The binder covers a mixed patch on the target, an acyltransferase from Brochothrix thermosphacta. Exposed aromatic and aliphatic side chains lie beside lysines, acids and polar loop residues, and most of the patch is built from strands and the loops between them. The binder is a nanobody.

Target sequence: MLWRKNELKKLYTNIAYIGENVKLHKDLKIAQPLNVKLATNTYIGPGATIAGNGYFELQENSIIGPNFTVYTSNHNYHADFLPYGFSDHIDSIIIERNVWIGGNVIITKGPVVGEGAIVGAGSVVTKDVEKGTIVGGNPAKVIGKRDMDAYETLKNSNKFYLHEKQQRLIHTTN

Starting binder sequence: QVQLQESGGGLVQAGGSLRLSCAASGSNISNGIVGWYRQAPGKQREFVAISARGNTKEAGSVKGRFTISRDNAKNTVYLQMNSLEPEDTAVYYCNVLLDKNEYWGQGTQVTVSA

This is the structural model for those sequences.
Amino acid sequence: MLWRKNELKKLYTNIAYIGENVKLHKDLKIAQPLNVKLATNTYIGPGATIAGNGYFELQENSIIGPNFTVYTSNHNYHADFLPYGFSDHIDSIIIERNVWIGGNVIITKGPVVGEGAIVGAGSVVTKDVEKGTIVGGNPAKVIGKRDMDAYETLKNSNKFYLHEKQQRLIHTTN
Amino acid sequence: QVQLQESGGGLVQAGGSLRLSCAASGSNISNGIVGWYRQAPGKQREFVAISARGNTKEAGSVKGRFTISRDNAKNTVYLQMNSLEPEDTAVYYCNVLLDKNEYWGQGTQVTVSA
């Protein structure tokens, strides 16, 4: 009866850092919770996996759609065994503030996803994503860019979706 | 309750090196996630480097030039900055995540002249 709440509570407790107004689902799988930082006003959709022994950071106001997968480490195929050896390569991943990641996205090879970027659904990100760019595909490539003047205006006026959504919920439950 | 004090900033010519230190007090930070961020004039604070349980990552713009390290016996975090360029000019902040809390230092100015 209460096991669903207990599983979600354990998830929140085990993560190294969780800011305010962070929304997670109990099915989130994390290989190394002590290497995860989730900042204020963030959301990770259902079915997500944070795999590997590296560091993962999700910065403020960023939103991740369903079925997200990130690999923060990799096996070393330059080794004396097949298909790979006993050592790992660490591919720590940073998702900067105000990023929107669509559903079914995979991130590997240690990129930084730059501030305000948009990652289209179904993309495989293997390289850094520049600030304010829109990427898509496998491997992901630039397909557009935000209007950066409009973006900066919204940012400087603190117009953040998850913050506003929380404020509206407080008013409707009053 | 962690207090952080950065030091080691200053003026340096392009191509030079600096080593920043961040001394922590109030709690032992050996089990914490530690990092460096910087803020240039007119820009938003940006990630520089992080150290988490033996894993490190540097921002792409400083990869190969900057190295984060720590000395747990001295409760201190370091940033070794080599091959400095004018674009590295910023206030550098130490950051610590410990026991579900985030702590920031006051910052140290680094100025790189052409």

Both chains are numbered sequentially as shown, so the binder's numbers don't follow an antibody scheme. All structures and outcomes here are computed, not measured: the effect of each sequence change is read from how a structure prediction model rates the interface.

In the starting model, the middle of the binder sits over the target's Y55, which is touched by I33 in CDR1 and by I50 and A52 in CDR2. Further along CDR2, R53 hydrogen-bonds to target Q32 and packs on L34, N55 rests on I90, and K57 packs on S92 and I94 while hydrogen-bonding to the backbone of G110. In CDR3, L97 lies on target Y17 and K37, K100 hydrogen-bonds to the backbone of T13 and I15, and E102 packs on Y17 and forms a salt bridge with K37. From the framework, Y37 hydrogen-bonds to target E57 and F47 packs on I94. Each variant below is compared with the template, meaning the best design so far.

The first variant is N55R + E102S. N55, in CDR2, packs on target I90; E102, in CDR3, packs on Y17 and pairs with K37. The variant comes out far behind in the prediction, and the template stays. The model doesn't settle on a placement for it, so there are no new contacts to read. Serine has no charge to offer K37, which may contribute, but the two edits can't be separated.

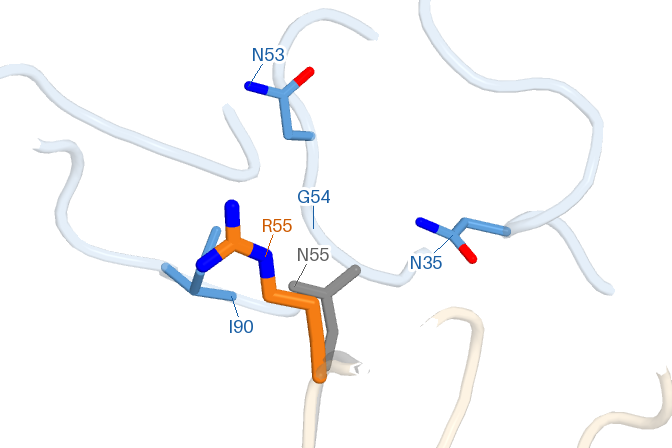
N55R, with the old side chain in gray, the new one in orange and target residues N35, N53, G54 and I90 in blue, the variant laid onto the template's pose. In every panel, a dashed line is a polar contact in that particular model; a bond that most other predictions lack is treated as absent in the text.

Next comes A52M + R53F + E102D. A52 touches target Y55, R53 bonds to Q32 and packs on L34, and E102 holds K37. This variant comes out behind in the prediction, so the template is kept. M52 reaches G54 as well as Y55, and D102 keeps both the salt bridge and the contact with Y17. F53, however, only grazes N35. The likeliest weak point is that phenylalanine can't replace arginine's polar contact with Q32, though the trial doesn't isolate it.

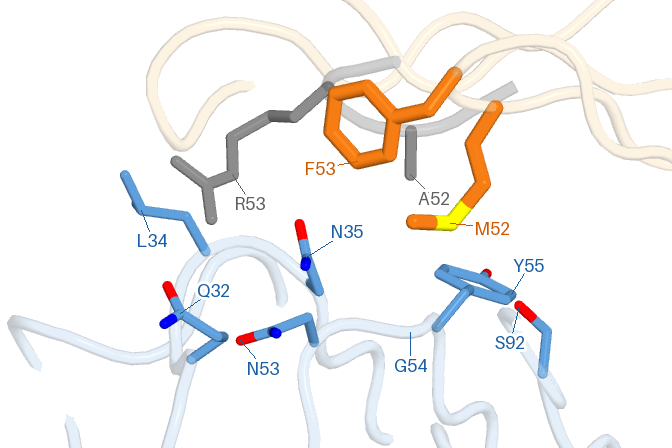
A52M and R53F, with target residues Q32, L34, N35, N53, G54, Y55 and S92.

I33N + I50P + L97D changes three hydrophobic residues at once. I33 and I50 both pack on target Y55, and L97 packs on Y17 and K37. In the prediction the variant falls far behind, and the template is unchanged. No dependable placement emerges. All three edits remove greasy surface that faces an aromatic residue, which probably matters more than any attraction between D97 and K37, but their shares are unknown.

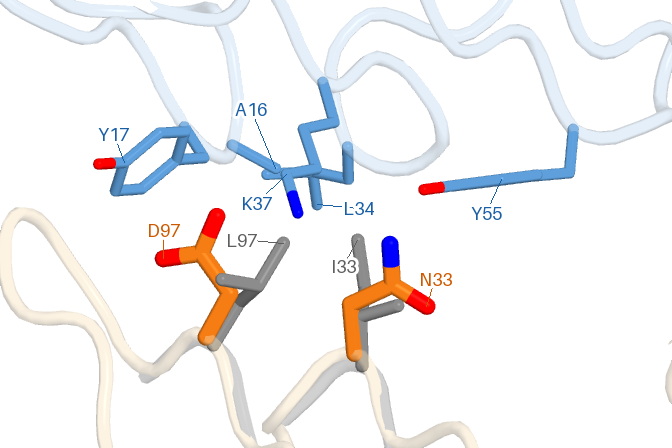
I33N and L97D, with target residues A16, Y17, L34, K37 and Y55, the variant laid onto the template's pose.

I50M + R53V + N101R again works around CDR2, with one edit in CDR3. I50 packs on target Y55, R53 contacts Q32 and L34, and N101 has no steady target contact. The variant comes out behind in the prediction and isn't carried forward. M50 still covers Y55 and R101 finds no partner, while V53 loses its hold on the target altogether. Valine is short and nonpolar, so it plausibly can't do arginine's job here, though the edits were made together.

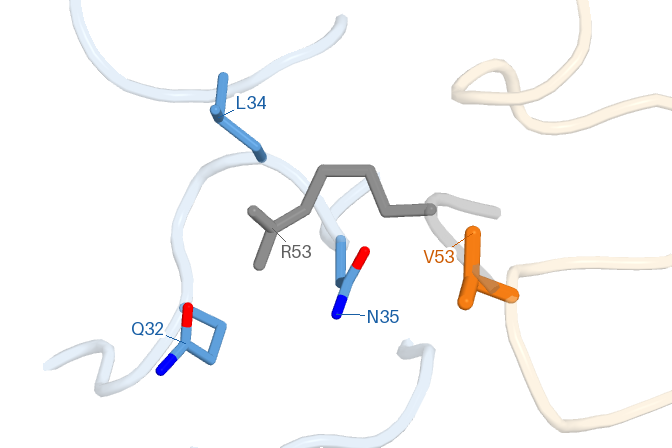
R53V, with target residues Q32, L34 and N35.

R53L + N55S changes two CDR2 positions. R53 hydrogen-bonds to target Q32 and packs on L34; N55 packs on I90. This one comes out ahead in the prediction and becomes the template. L53 still packs on L34, and its backbone now hydrogen-bonds to N35, while S55 stays on I90. A small polar residue evidently fits beside I90 in the model, but the gain belongs to the pair.

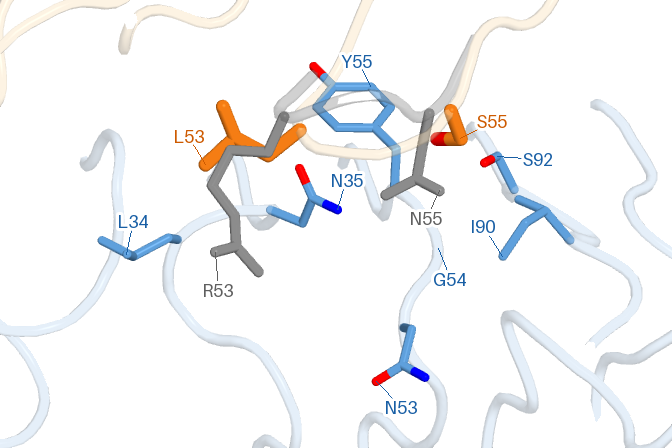
R53L and N55S, with target residues L34, N35, N53, G54, Y55, I90 and S92.

A52F is a single edit in the middle of CDR2, where A52 makes a small contact with target Y55. The variant comes out far ahead in the prediction and is the new template. F52 spreads over N35, G54 and Y55. Nearby, F47 gains a contact with E96 and S55 a hydrogen bond to the backbone of S92, while L53 gives up L34 and N35. The broad aromatic side chain probably fills space that alanine leaves open.

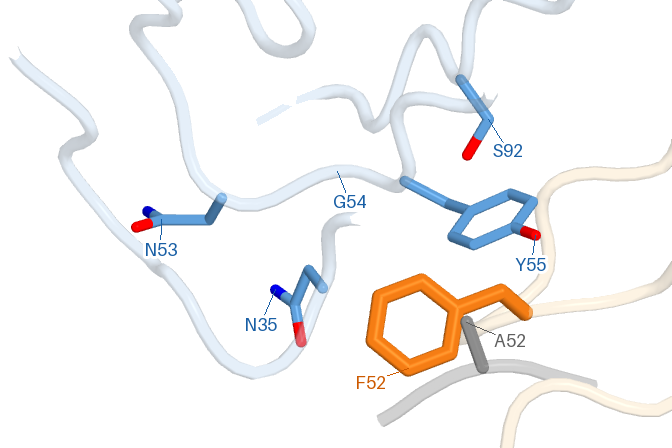
A52F, with target residues N35, N53, G54, Y55 and S92.

F52G + S55R returns to the same loop. F52 covers target N35, G54 and Y55; S55 packs on I90 and hydrogen-bonds to the backbone of S92. The prediction puts this variant far behind, and the template stays. It has no reliable placement. Glycine has no side chain to cover Y55, a likely part of the problem, but the arginine may also do harm.

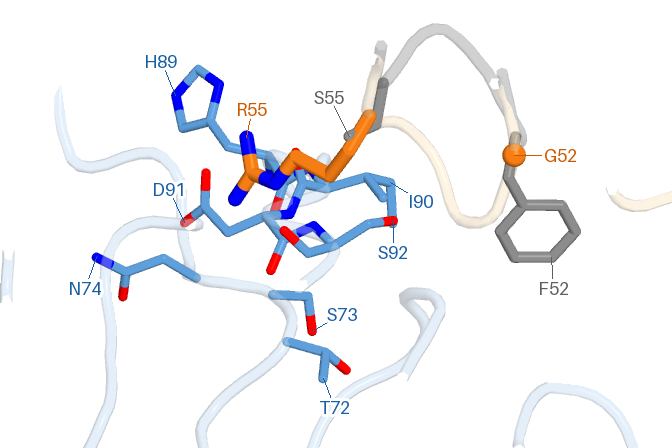
F52G and S55R, with target residues T72, S73, N74, H89, I90, D91 and S92, the variant laid onto the template's pose.

I33V + K57R makes two conservative changes. I33 packs on target Y55; K57 packs on S92, I94, G110 and V112 and hydrogen-bonds to the backbone of G110. The variant comes out level in the prediction, so the template is retained. V33 still covers Y55. R57 adds a salt bridge with D91 and keeps its bond to the backbone of G110, but S55 loses its bond to the backbone of S92. Both pairs are alike in character, which fits the lack of change.

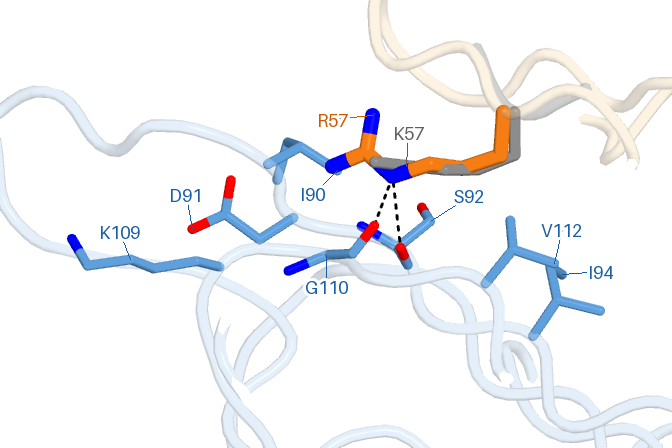
K57R, with target residues I90, D91, S92, I94, K109, G110 and V112.

L53R + E58Y + E102D restores arginine at 53 and edits two more positions. L53 now only brushes target N53 and I90, E58 only brushes V112, and E102 packs on Y17 and pairs with K37. The variant comes out ahead in the prediction and becomes the template. R53 hydrogen-bonds to the backbone of N53 and packs on I90, Y58 touches V112 no more than before, and D102 keeps both of its contacts. Arginine's added polar contact is a plausible source of the gain, but the trial can't assign it.

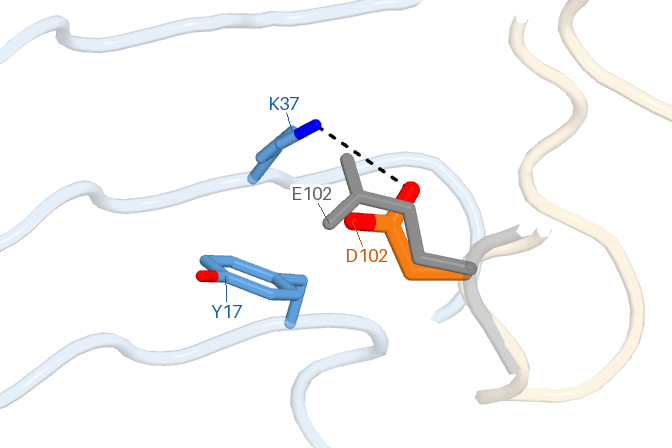
E102D, with target residues Y17 and K37.

S55G + Y58F + N95G trims polar groups at three places. S55 packs on target I90 and hydrogen-bonds to S92, both side chain and backbone; Y58 lightly touches V112; N95, in CDR3, lightly touches K37. The variant lands far behind in the prediction, and the template holds. None of the three new residues keeps a steady target contact. Y37 also loses its bond to E57, and F47 its contact with E96. Glycine can't replace the serine's hydroxyl at S92, a probable but unisolated cost.

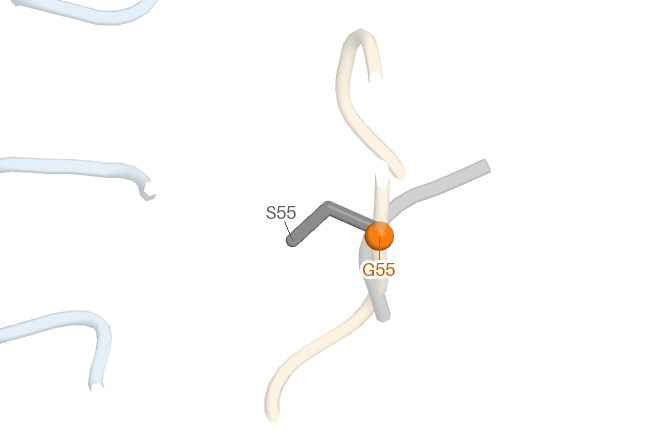
S55G, with the old binder laid onto the new pose; no target residue is close enough to be drawn.

I33V + F52S touches two residues that meet over target Y55; F52 also covers N35 and G54. The variant comes out behind in the prediction and is dropped. V33 still packs on Y55, but S52 reaches only Y55, and R53 loses its contact with I90. Since I33V was also part of a variant that came out level, the loss of the aromatic ring at 52 is the stronger suspect.

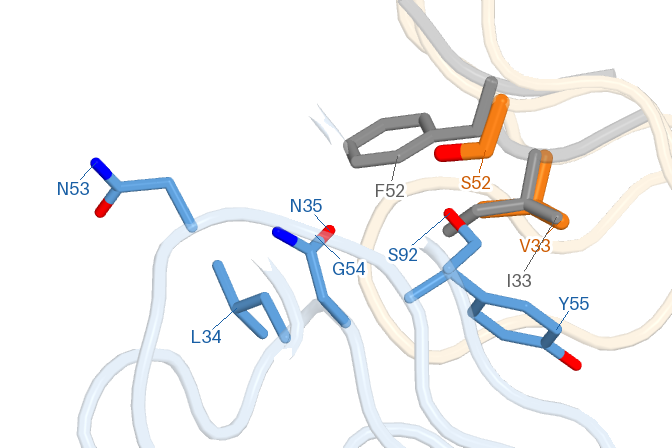
I33V and F52S, with target residues L34, N35, N53, G54, Y55 and S92.

F52Y + R53L + S55Y rebuilds much of CDR2. F52 covers target N35, G54 and Y55, R53 bonds to the backbone of N53 and packs on I90, and S55 packs on I90 and bonds to S92. This variant comes out far behind in the prediction, leaving the template as it was. The model offers no trustworthy placement. Tyrosine at 55 is much bulkier than serine, which may crowd the loop; whether tyrosine at 52 is acceptable stays open.

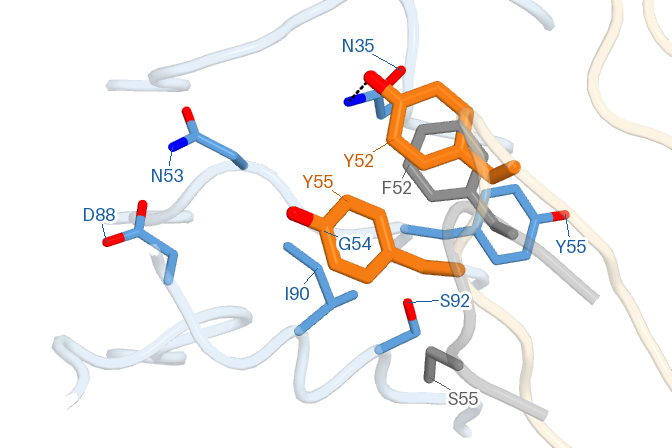
F52Y and S55Y, with target residues N35, N53, G54, Y55, D88, I90 and S92.

F52L tests position 52 alone, where F52 covers target N35, G54 and Y55. The variant falls far behind in the prediction, and the template keeps its phenylalanine. L52 still packs on G54 and Y55 but no longer on N35. Around it, F47 loses E96, R53 loses I90, and S55 loses its bond to the backbone of S92. Greasiness alone seems insufficient: leucine lacks the aromatic ring.

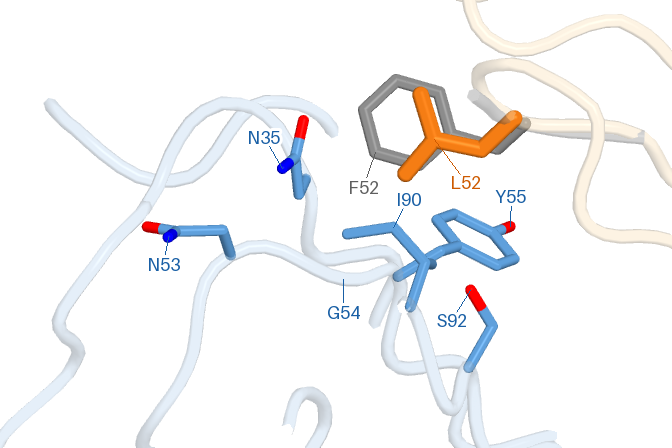
F52L, with target residues N35, N53, G54, Y55, I90 and S92.

I50V + S55Y + D102T spans CDR2 and CDR3. I50 lightly touches target Y55, S92 and I94; S55 packs on I90 and bonds to S92; D102 packs on Y17 and pairs with K37. The prediction places the variant far behind, so it goes no further. V50 packs on Y55, Y55 of the binder packs on I90 and S92 without the serine's hydrogen bonds, and T102 keeps Y17 but not the salt bridge. Losing the acid opposite K37 is a likely cost, mixed with the others.

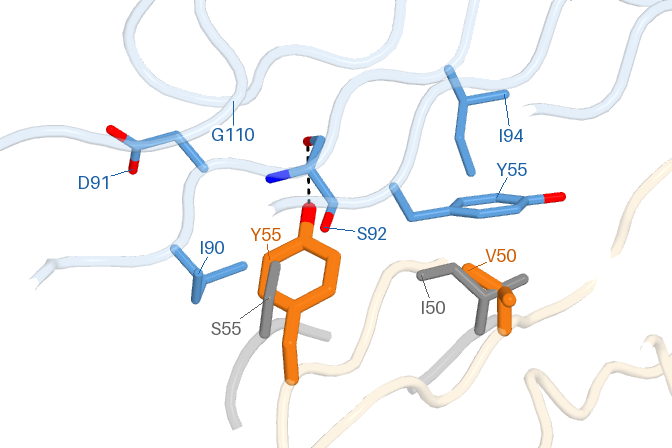
I50V and S55Y, with target residues Y55, I90, D91, S92, I94 and G110.

D102E swaps one acid for the other at the position that packs on target Y17 and pairs with K37. The variant comes out level in the prediction, and the template keeps D102. E102 makes the same two contacts, although L97 no longer packs on K37. The shared negative charge probably explains the tie, and it suggests that the acid swap alone didn't produce the earlier gain with L53R and E58Y.

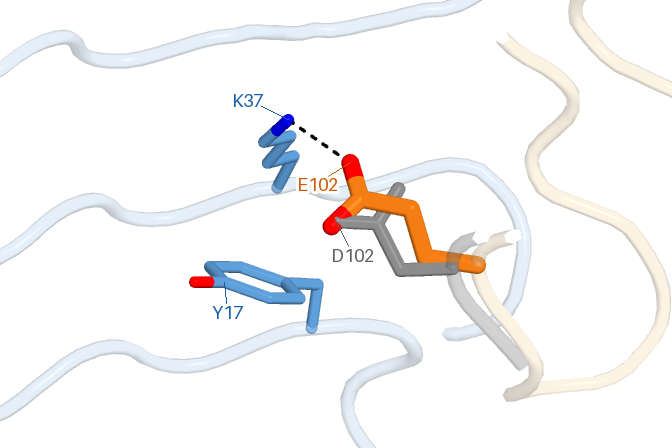
D102E, with target residues Y17 and K37.

S55W + L97F puts larger aromatics into two loops. S55 packs on target I90 and hydrogen-bonds to S92; L97 packs on A16, Y17 and K37. The variant drops far behind in the prediction, and the template remains. No firm placement results. Tryptophan is far larger than serine and can't mimic its small polar contact, but this trial doesn't say which edit does the damage.

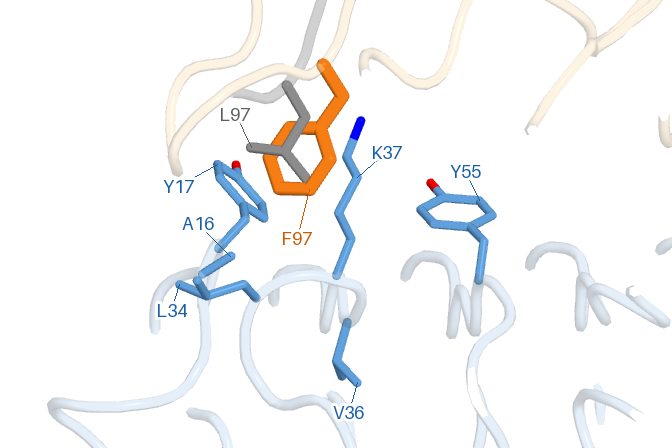
L97F, with target residues A16, Y17, L34, V36, K37 and Y55.

A59R adds a long charged side chain at the end of CDR2, where A59 barely meets target E96. The variant comes out level in the prediction, and the template isn't replaced. R59 forms salt bridges with E96 and E115, but it also sits near K131, which carries the same charge. That repulsion may offset some of the benefit.

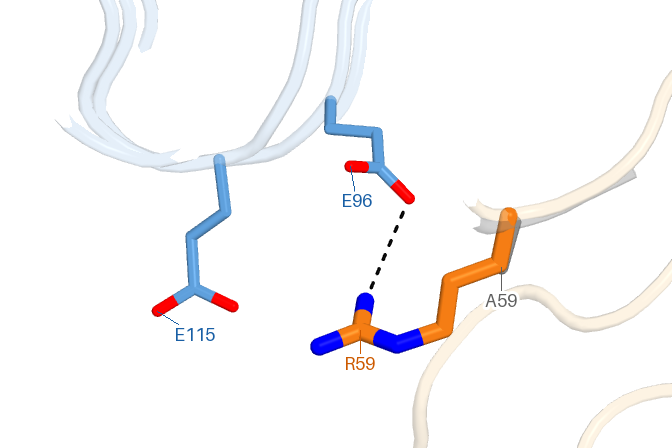
A59R, with target residues E96 and E115.

L97Y tests the CDR3 leucine by itself, where it packs on target A16, Y17 and K37. The variant comes out far behind in the prediction, so L97 stays. Y97 keeps all three contacts and even adds a hydrogen bond to the backbone of A16. Its neighbors suffer, though: K100 loses N14 and A16, and D102 loses Y17. The larger side chain probably disturbs the loop around it.

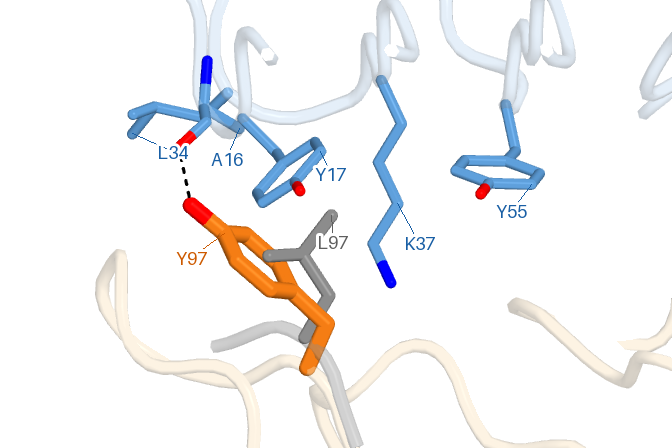
L97Y, with target residues A16, Y17, L34, K37 and Y55.

The best design overall is therefore the template set by L53R + E58Y + E102D. Against the start it carries A52F, N55S, E58Y and E102D, with R53 back to the original arginine. It comes out far ahead of the start in the prediction, with a confidently modelled interface.

Final binder sequence: QVQLQESGGGLVQAGGSLRLSCAASGSNISNGIVGWYRQAPGKQREFVAISFRGSTKYAGSVKGRFTISRDNAKNTVYLQMNSLEPEDTAVYYCNVLLDKNDYWGQGTQVTVSA

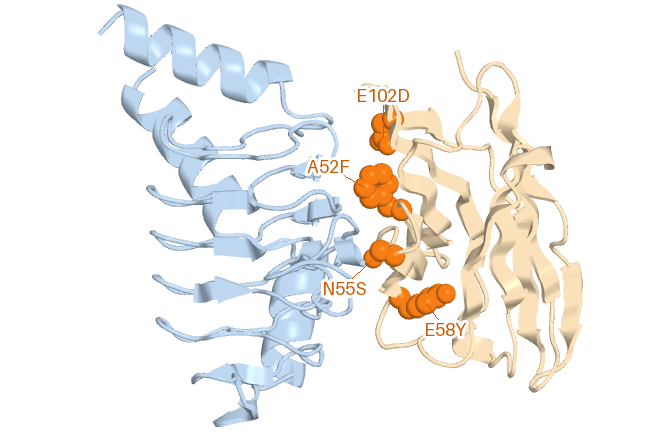
The whole final complex, with the target in pale blue, the binder in pale orange and the side chains that differ from the start as orange spheres.

What the predictions favor on this target is, above all, a broad aromatic at position 52, over N35, G54 and Y55. Phenylalanine there gives a large gain over alanine, and leucine alone gives most of the ground back; glycine and serine also fare badly, though in company, and tyrosine is untested alone. Position 97 favors leucine against A16, Y17 and K37. Tyrosine fails there by itself despite good contacts of its own, so a new contact is no guarantee of a better design.

Position 102 wants an acid for K37, and aspartate and glutamate serve about equally; both variants without an acid do poorly, each alongside other edits. Position 55 appears to want something small and polar beside I90 and S92. Serine sits in every improved design, while arginine, tyrosine, tryptophan and glycine all appear in losing ones, but no trial tests this position alone. Position 57 accepts lysine or arginine near G110, and position 33 accepts isoleucine or valine over Y55.

Position 53 is less settled. Arginine and leucine each appear in a winning combination, and leucine, valine and phenylalanine in losing ones, so arginine is the reasonable default rather than a proven need. Extra charge at 59 brings no predicted benefit. The main things to avoid are shrinking the aromatic at 52, enlarging the leucine at 97, and, with less certainty, placing bulk at 55 or removing the acid at 102.